# Reading the interface between a minibinder and a GRAM domain protein

The target is a GRAM domain-containing protein from Clupeocephala, or possibly one domain of it: MCKYITLLPCDWLRNSKQPPVPTYKQRLEDFKKLFKELPETERLLVDYPCALQRDILLQGRIYLSVNWVCFYSNVFRGTKITLTLKNITNMTREKTARFIPNAIQICTSTDKFFFTSFSAREKSYREFSRMWENTLLGKVRPCFTHLLLPATAHCPNRYSTRVYVQH

The starting design is a helical minibinder of 64 residues: ENKLKYYEEEAIRRFDTADEAVKFIVEELKKDGTLTEENLDRLFYFARQFDDFDGMIYVAFLFN

Co-folded model of the target and the binder:
């Protein structure tokens, strides 16, 4: 048995031949136009069509950036949601019609948002949960992040050239 | 373009992870003077296709 079906080179190239999509730069600019309140340094990572479940399904698009989850729908008068990852208290895989694994629920201390109609929900969930976990780790370990700087530094954002000079 | 494909192929041969491959390719584009928006766009998509989320973040911050 060939343990090596090297899917990486071949599958990767086949996937890159999907129908044309906007460039990352175009997607980033569109994201910034929709969510002008976010910092200019914010970087979009992924975005997906999906629906927000309210009284009706609001068809739209969800966006994941480094520090935010955002949603926009132009149905009726329009709906915008902006959530910082640090304010999310729960994120769960959900199903519609009891068994269709196409939904993600995202909660804050005050709100619940039920997003559904993901075409590849598991991939989206892994991406969203990874960035949420990264944010939570940053909250939990601010001091240990500092230890990743050069050997003479004690804090990644701490400015202390005297420490460098003494070593 | 032709050099970027060469760097991608070389990176795949040399490294076991997409994250290592992305970092290698960026360094070669820097040496080459071709760290352009077109090459960064292709590289972001490269990282995405391998589920290399850390590589996507790395490349995203290289855009102006």
């Amino acid at each position: 048995m060939c343990k090596y079906i090297t899917l990486l080179p071949c599958d990767w190239l086949r996937n890159s031949k999907q129908p044309p999509v906007p460039t990352y730069k175009q997607r980033l600019e569109d994201f910034k136009k929709l969510f002008k309140e976010l910092p200019e340094t914010e970087r979009l990572l992924v975005d997906y069509p999906c629906a927000l479940q309210r009284d009706i399904l609001l068809q739209g698009r969800i966006y994941l950036s480094v520090n935010w989850v955002c949603f926009y729908s132009n149905v009726f008068r329009g709906t915008k949601i902006t959530l910082t990852l640090k304010n999310i208290t729960n994120m769960t895989r959900e199903k519609t019609a009891r068994f269709i694994p196409n939904a993600i629920q995202i909660c804050t201390s005050t709100d619940k948002f039920f997003f559904t109609s993901f075409s590849a929900r598991e991939k989206s969930y892994r991406e969203f949960s990874r960035m949420w976990e990264n944010t939570l780790l940053g909250k939990v370990r601010p001091c240990f992040t500092h230890l990743l700087l050069p050997a003479t530094a004690h804090c990644p954002n701490r400015y202390s050239t005297r420490v460098y000079v003494q070593h | 373009e032709n050099k970027l494909k060469y760097y991608e192929e070389e990176a795949i041969r040399r490294f076991d992870t997409a994250d290592e491959a992305v970092k290698f390719i960026v360094e070669e584009l820097k040496k080459d003077g071709t760290l352009t928006e077109e090459n960064l766009d292709r590289l972001f998509y490269f990282a995405r296709q391998f589920d290399d989320f850390d590589g996507m973040i790395y490349v995203a911050f290289l855009f102006n």

The binder meets the target mainly through its third and fourth helices. On the target side, Tyr24, Leu45, Val46 and Met131 offer nonpolar surface, with charged residues such as Lys25, Arg43, Lys123 and Glu127 nearby, and Trp12 provides another place to pack. All structures and outcomes here come from a prediction model's assessment of the interface, and none has been checked by experiment.

## The binder's tail and third helix

The first trial is F63M. Binder Phe63 lies against target Tyr24 and makes a backbone hydrogen bond to target Arg43. The variant scores far below the starting design, and the model cannot place it reliably. A flexible methionine may be a poor substitute for a flat ring against that tyrosine.

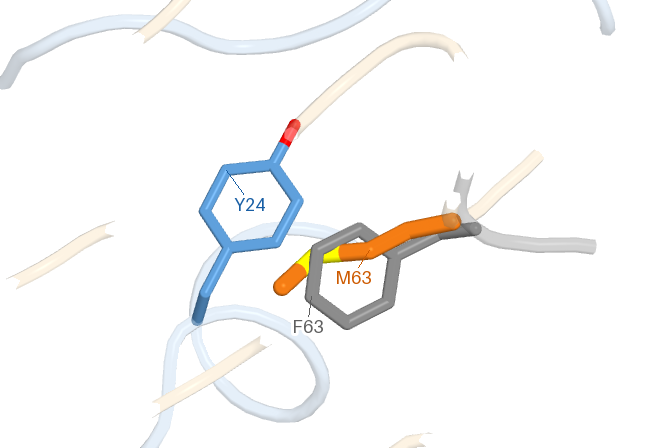
F63M beside target Tyr24, overlaid on the earlier pose, with the old side chain gray, the new one orange and the target residue blue. Each close-up shows one of several predicted models, with close polar atoms joined by dashes; the discussion ignores those that don't recur across predictions.

Y45Q replaces binder Tyr45, which has no consistent target partner at this stage. It underperforms in silico. The binder shifts and its Asp51 gains a salt bridge to target Arg126, while Gln45 also lacks a partner. These contacts do not explain the loss.

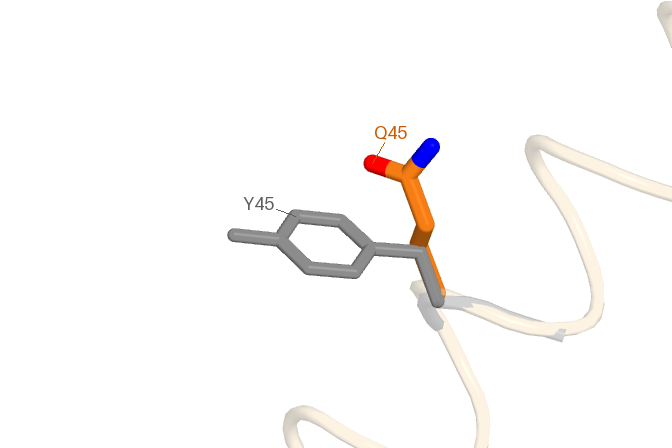
Y45Q, with the old binder overlaid on the new pose and no target residue close enough to draw.

In the fourth helix, F61E changes a phenylalanine that rests on target Arg43 and Val66. This variant is predicted to bind more tightly and becomes the working design. Glu61 only grazes those residues, and in the shifted pose binder Phe53 trades target Arg130 for Val46. An acid may suit the neighborhood of Arg43, although no salt bridge appears.

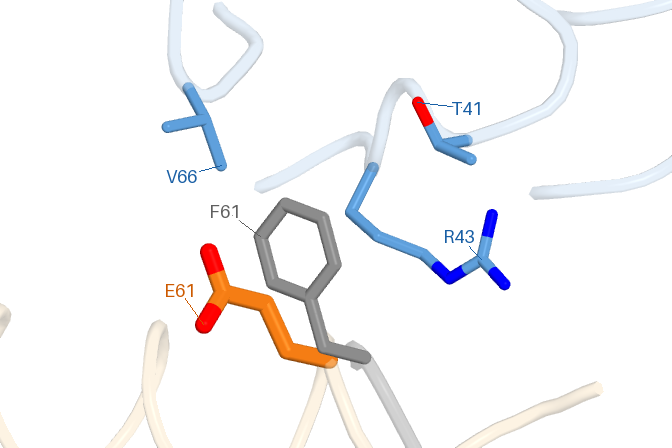
F61E with target Thr41, Arg43 and Val66.

D41E lengthens binder Asp41, which touches target Thr23 and hydrogen-bonds to the backbone of target Tyr24. The result is far inferior by the score. Glu41 adds packing on target Tyr24 and a bond to the Lys25 backbone, but the binder moves, and its Tyr45 loses a contact it had acquired with Tyr24. The rearrangement may cost more than the new bond repays.

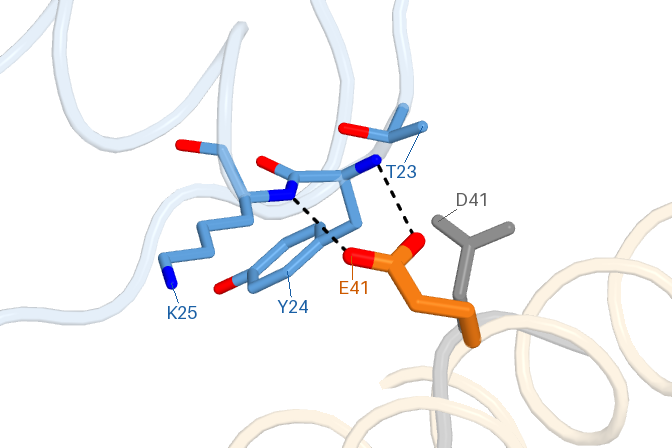
D41E with target Thr23, Tyr24 and Lys25.

## Around target Tyr24 and Leu45

I12V+F50L+A60D alters three separate helices. Binder Ile12 touches target Thr6, Phe50 brushes target Ile5, and Ala60 sits against target Tyr24 and Arg43, with a backbone hydrogen bond to the latter. The combination underperforms badly in silico and yields no dependable pose. Crowding a charge into the alanine's place is a plausible cause, but the changes cannot be separated.

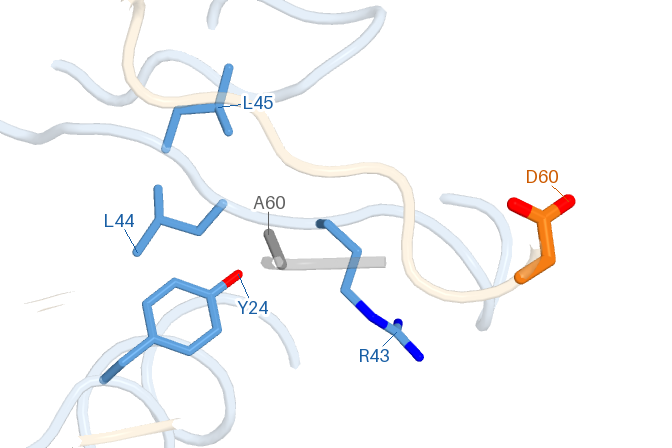
A60D overlaid on the earlier pose, with target Tyr24, Arg43, Leu44 and Leu45.

Next comes I12V+F44Y+I57M. Binder Ile12 meets target Thr6, Phe44 spans target Tyr24 and Leu45, and Ile57 covers target Leu45 and Met131. This scores below the working design. Val12 moves to target Pro9, Met57 keeps the old partners, and Tyr44 hydrogen-bonds to target Arg27 and the Leu45 backbone. Meanwhile binder Phe53 leaves target Val46 and binder Arg48 approaches the like charge of target Lys123, which may offset the new bonds.

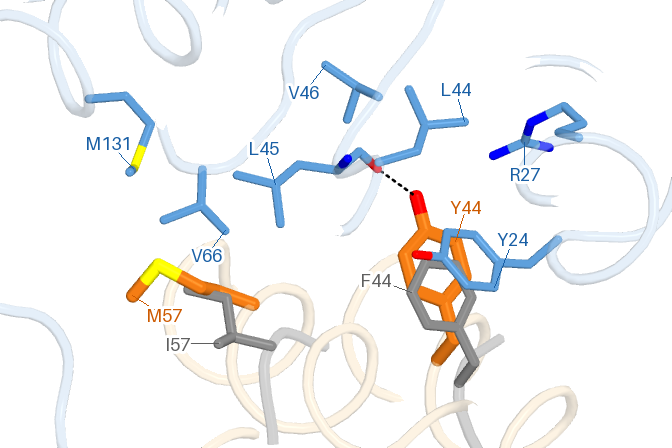
F44Y and I57M among target residues including Tyr24, Arg27, Leu45 and Met131.

D41A+F44L+F50N changes the acid at target Thr23 and Tyr24, the ring on target Tyr24 and Leu45, and the ring near target Ile5. Predicted binding is much weaker, with no trustworthy placement. An alanine side chain cannot accept the aspartate's hydrogen bond, though either ring replacement could also contribute.

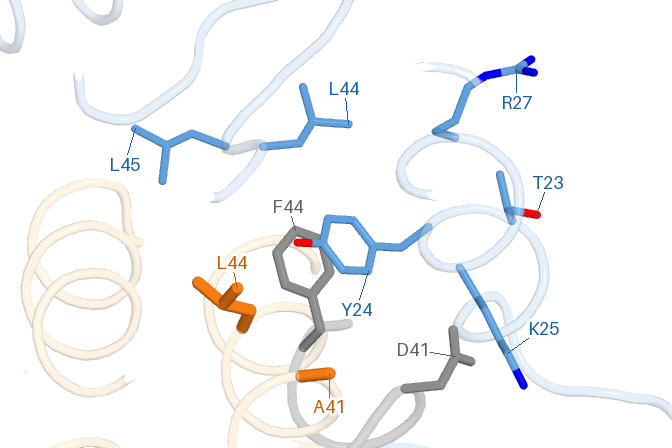
F44L and D41A with target residues including Thr23, Tyr24 and Leu45.

F44L alone replaces the same ring on target Tyr24 and Leu45. It scores about level with the working design and is not kept. The binder adopts a different pose, with Leu44 against target Arg43. Leucine by itself therefore does not account for the previous result, but it does not preserve the original packing either.

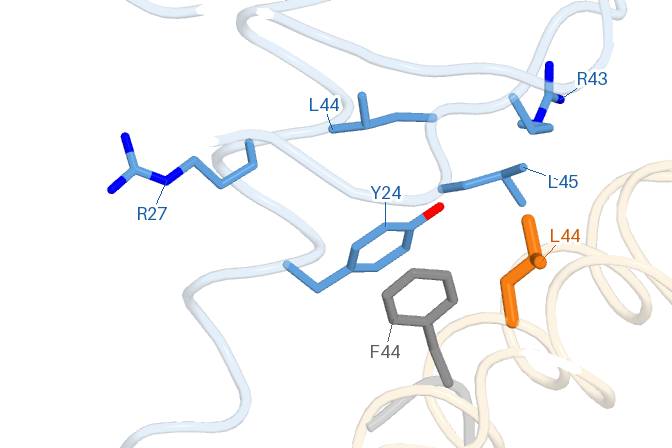
F44L with target Tyr24, Arg27, Arg43, Leu44 and Leu45.

## The first helix and the edges of the site

I12Y+D41E changes the isoleucine on target Thr6 and the aspartate at target Thr23 and Tyr24. The pair outperforms the working design in silico, and both changes are carried forward. Binder Tyr12 lies against target Ile5 and Trp12, while Glu41 bonds to the backbone of target Tyr24 and Lys25 and reaches Pro19. Binder Glu8, Asp16 and Thr17 also gain contacts near the target's N-terminus. Since D41E alone does so poorly, the tyrosine makes the difference in this background, perhaps by anchoring a pose that accommodates the longer acid.

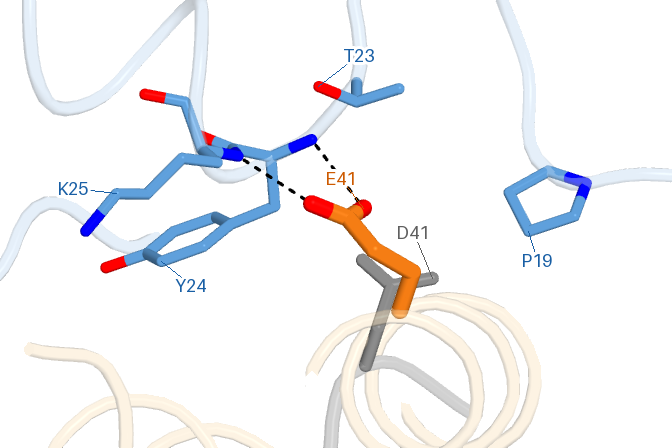
D41E with target Pro19, Thr23, Tyr24 and Lys25.

E8Q neutralizes binder Glu8, which leans on target Leu13. The score is essentially unchanged, so glutamate stays. Gln8 touches the leucine only lightly, and the charge seems to matter little beside this nonpolar partner.

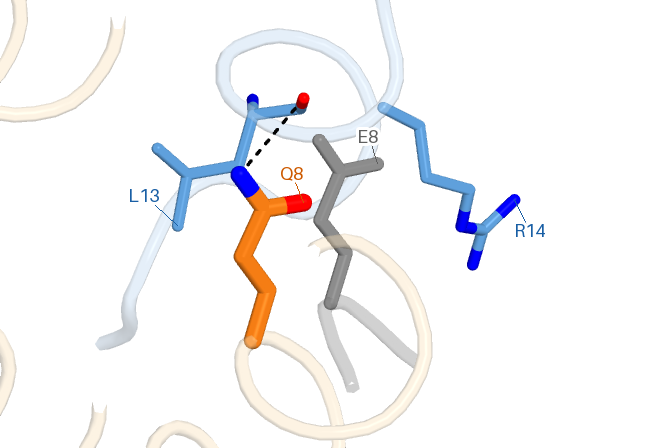
E8Q with target Leu13 and Arg14.

D19T changes a second-helix aspartate that makes no lasting target contact. The variant scores far below the working design. Thr19 has no partner either, but the pose shifts, separating binder Glu8 from target Leu13 and binder Tyr12 from target Trp12. The effect looks indirect, possibly acting through the arrangement of the binder's helices.

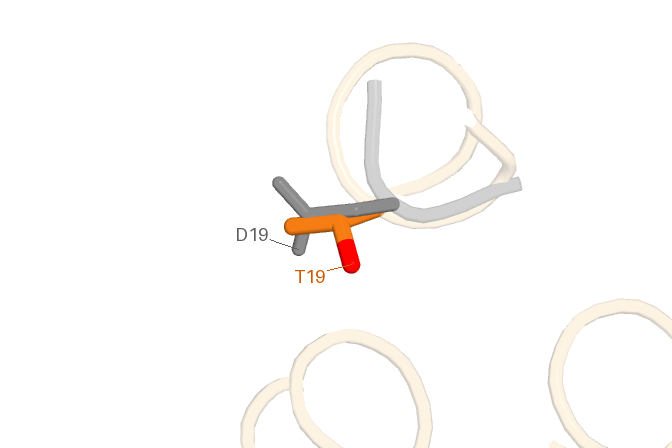
D19T, with no target residue near enough to show.

In I25F+R42I+Y45Q, binder Ile25 has no regular target partner, Arg42 hydrogen-bonds to the backbone of target Leu13, and Tyr45 lies along target Gln18, Pro19 and Pro20. The variant is predicted to bind much more weakly. Phe25 and Ile42 hold no contacts, Gln45 meets target Tyr24, and the binder loses contacts with target Lys3 and Ile5. New salt bridges to target Arg43 apparently cannot compensate, though no single change can be blamed.

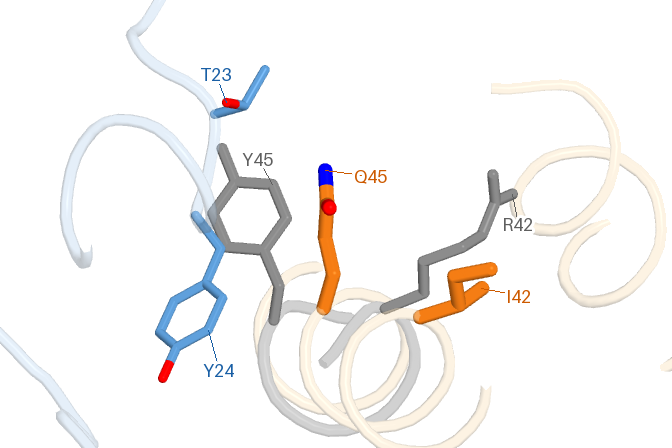
Y45Q and R42I with target Thr23 and Tyr24, the old binder overlaid on the new pose.

E38K reverses the charge of binder Glu38, which has no persistent target contact. It underperforms heavily in silico, leaving the pose uncertain. No lost contact explains this, although a lysine might be unwelcome near basic target residues such as Lys25.

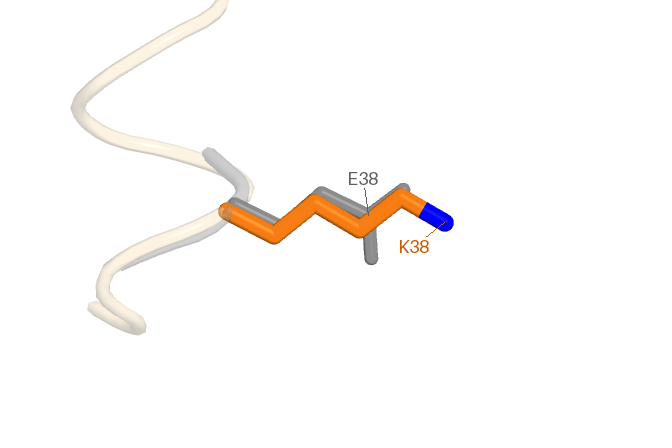
E38K overlaid on the earlier pose, with no target residue within drawing distance.

## The face of the third and fourth helices

E8Q+N39D+F44W changes the glutamate on target Leu13, an asparagine without a target partner, and the phenylalanine on target Tyr24 and Leu45. It is superior by the score and becomes the working design. Gln8 stays on Leu13, Asp39 remains unengaged, and Trp44 rests on Tyr24. Binder Tyr45 gains contacts with target Pro22 and Tyr24, and binder Arg48 is no longer close to target Arg27. Better aromatic packing and less repulsion could both help. E8Q alone is neutral, which points toward N39D or F44W without distinguishing them.

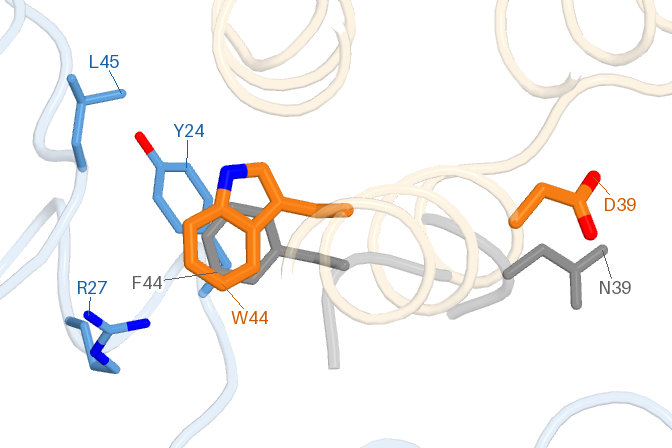
F44W and N39D with target Tyr24, Arg27 and Leu45.

E41I+M56L+F63L replaces the acid bonded to the backbone of target Tyr24 and Lys25, the methionine on target Leu45, and the ring against Tyr24 and Lys25. The score falls far below that of the working design, and no reliable complex emerges. Isoleucine cannot make the glutamate's hydrogen bonds, and removing the ring recalls F63M, so there may be several causes.

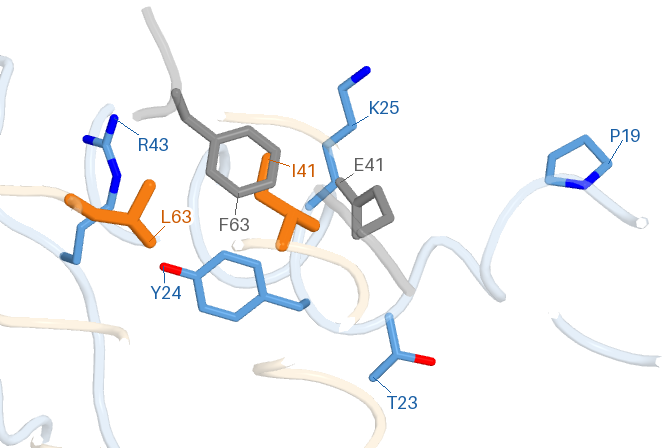
E41I and F63L with target Pro19, Thr23, Tyr24, Lys25 and Arg43.

Q8H+E61Y changes binder Gln8, on target Leu13, and Glu61, which skims target Arg43. The pair is far inferior by the score, and the model settles on no clear pose. A penalty for restoring a ring at position 61 would agree with F61E, but the histidine may share responsibility.

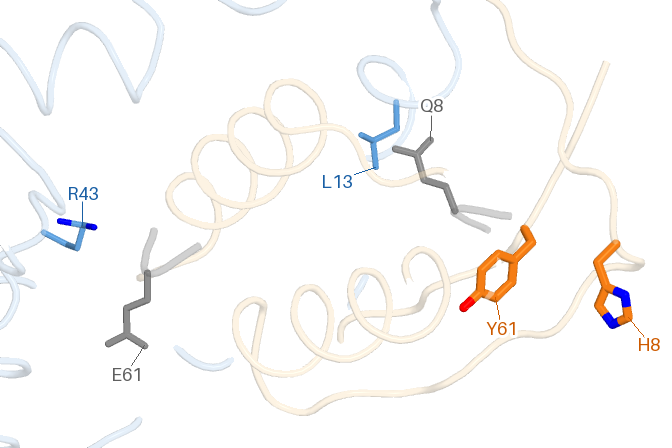
Q8H and E61Y overlaid on the earlier pose, with target Leu13 and Arg43.

F46G replaces binder Phe46, which nestles against target Trp12 and Leu13. Predicted binding weakens sharply, and the placement becomes unreliable. Glycine offers no side chain for that hydrophobic patch and may also loosen the third helix.

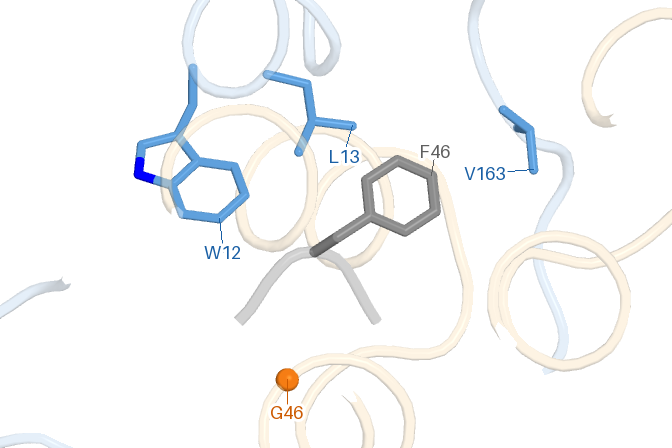
F46G overlaid on the earlier pose, with target Trp12, Leu13 and Val163.

F50V+F53G changes two nearby rings. Binder Phe50 now touches target Val163 and makes a backbone hydrogen bond to target Thr161, while Phe53 sits among target Leu45, Val46, Glu127, Arg130 and Met131. The variant greatly underperforms in silico, with no convincing pose. Emptying the space Phe53 fills is a likely cost, although valine's low helix propensity could add to it.

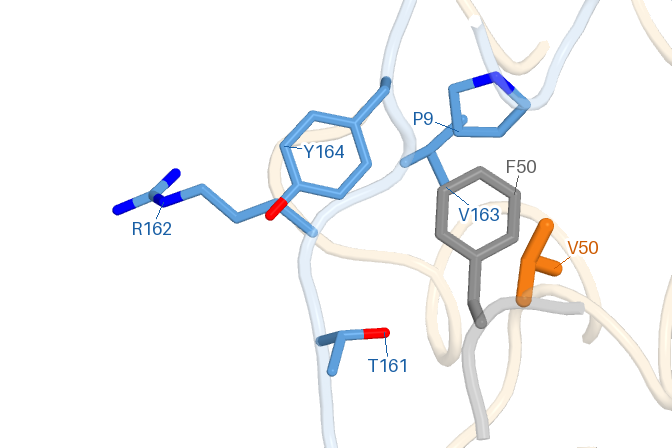
F50V overlaid on the earlier pose, with target Pro9, Thr161, Arg162, Val163 and Tyr164.

R42D+M56H replaces an arginine now bonded to the backbone of target Lys17 and the methionine on target Leu45. It scores far below the working design and cannot be positioned with confidence. Aspartate cannot donate the arginine's hydrogen bond, and histidine is a rather polar partner for leucine, so either could be responsible.

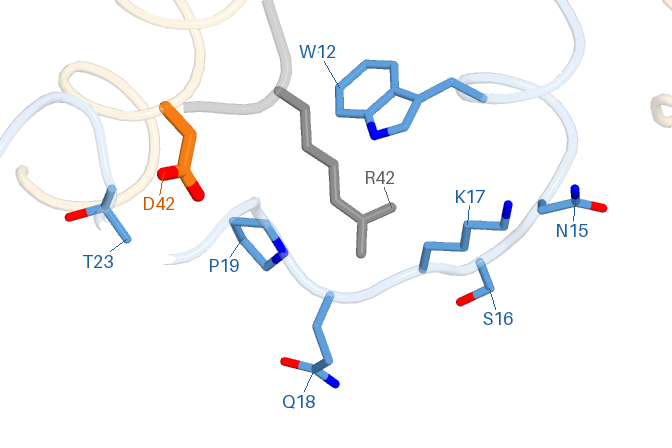
R42D overlaid on the earlier pose, with target residues including Trp12, Lys17, Gln18 and Pro19.

## The interface as a whole

The best design carries E8Q+I12Y+N39D+D41E+F44W+F61E: ENKLKYYQEEAYRRFDTADEAVKFIVEELKKDGTLTEEDLERLWYFARQFDDFDGMIYVAELFN

It is predicted to bind much more tightly than the starting design, and its interface is modelled with confidence.

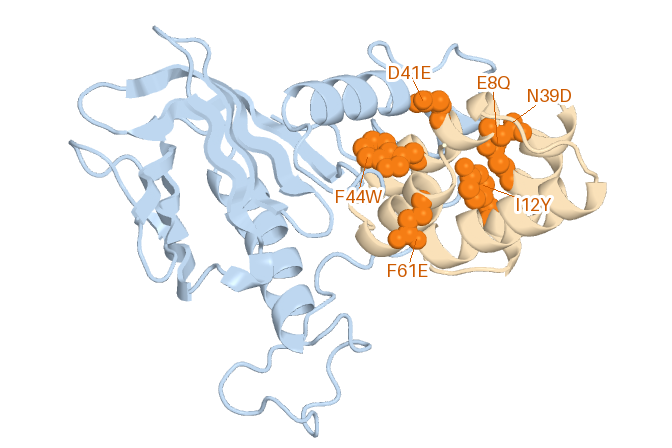
The final complex, with the target pale blue, the binder pale orange and side chains that differ from the start as orange spheres.

The predictions favor aromatic side chains around target Tyr24, supplied by binder Trp44, Tyr45 and Phe63, although position 44 also tolerates leucine in another pose. They favor hydrophobic cover for target Leu45 from binder Phe53, Met56 and Ile57, and rings at binder positions 12 and 46 near target Leu13. Binder Phe50 extends this surface to target Val163, though its partner varies between models. Several of these positions change only in combination, so their individual preferences are less certain.

Among polar residues, the predictions favor an acid at binder position 41 to meet the target backbone at Tyr24, with glutamate succeeding only alongside binder Tyr12. They also favor glutamate over a ring at position 61, near target Arg43, and the best design keeps a hydrogen-bond donor at 42 and a small alanine at 60. They argue against glycine in place of interface rings, a positive charge at binder position 38, and treating a residue such as binder Asp19 as free to change merely because it does not touch the target.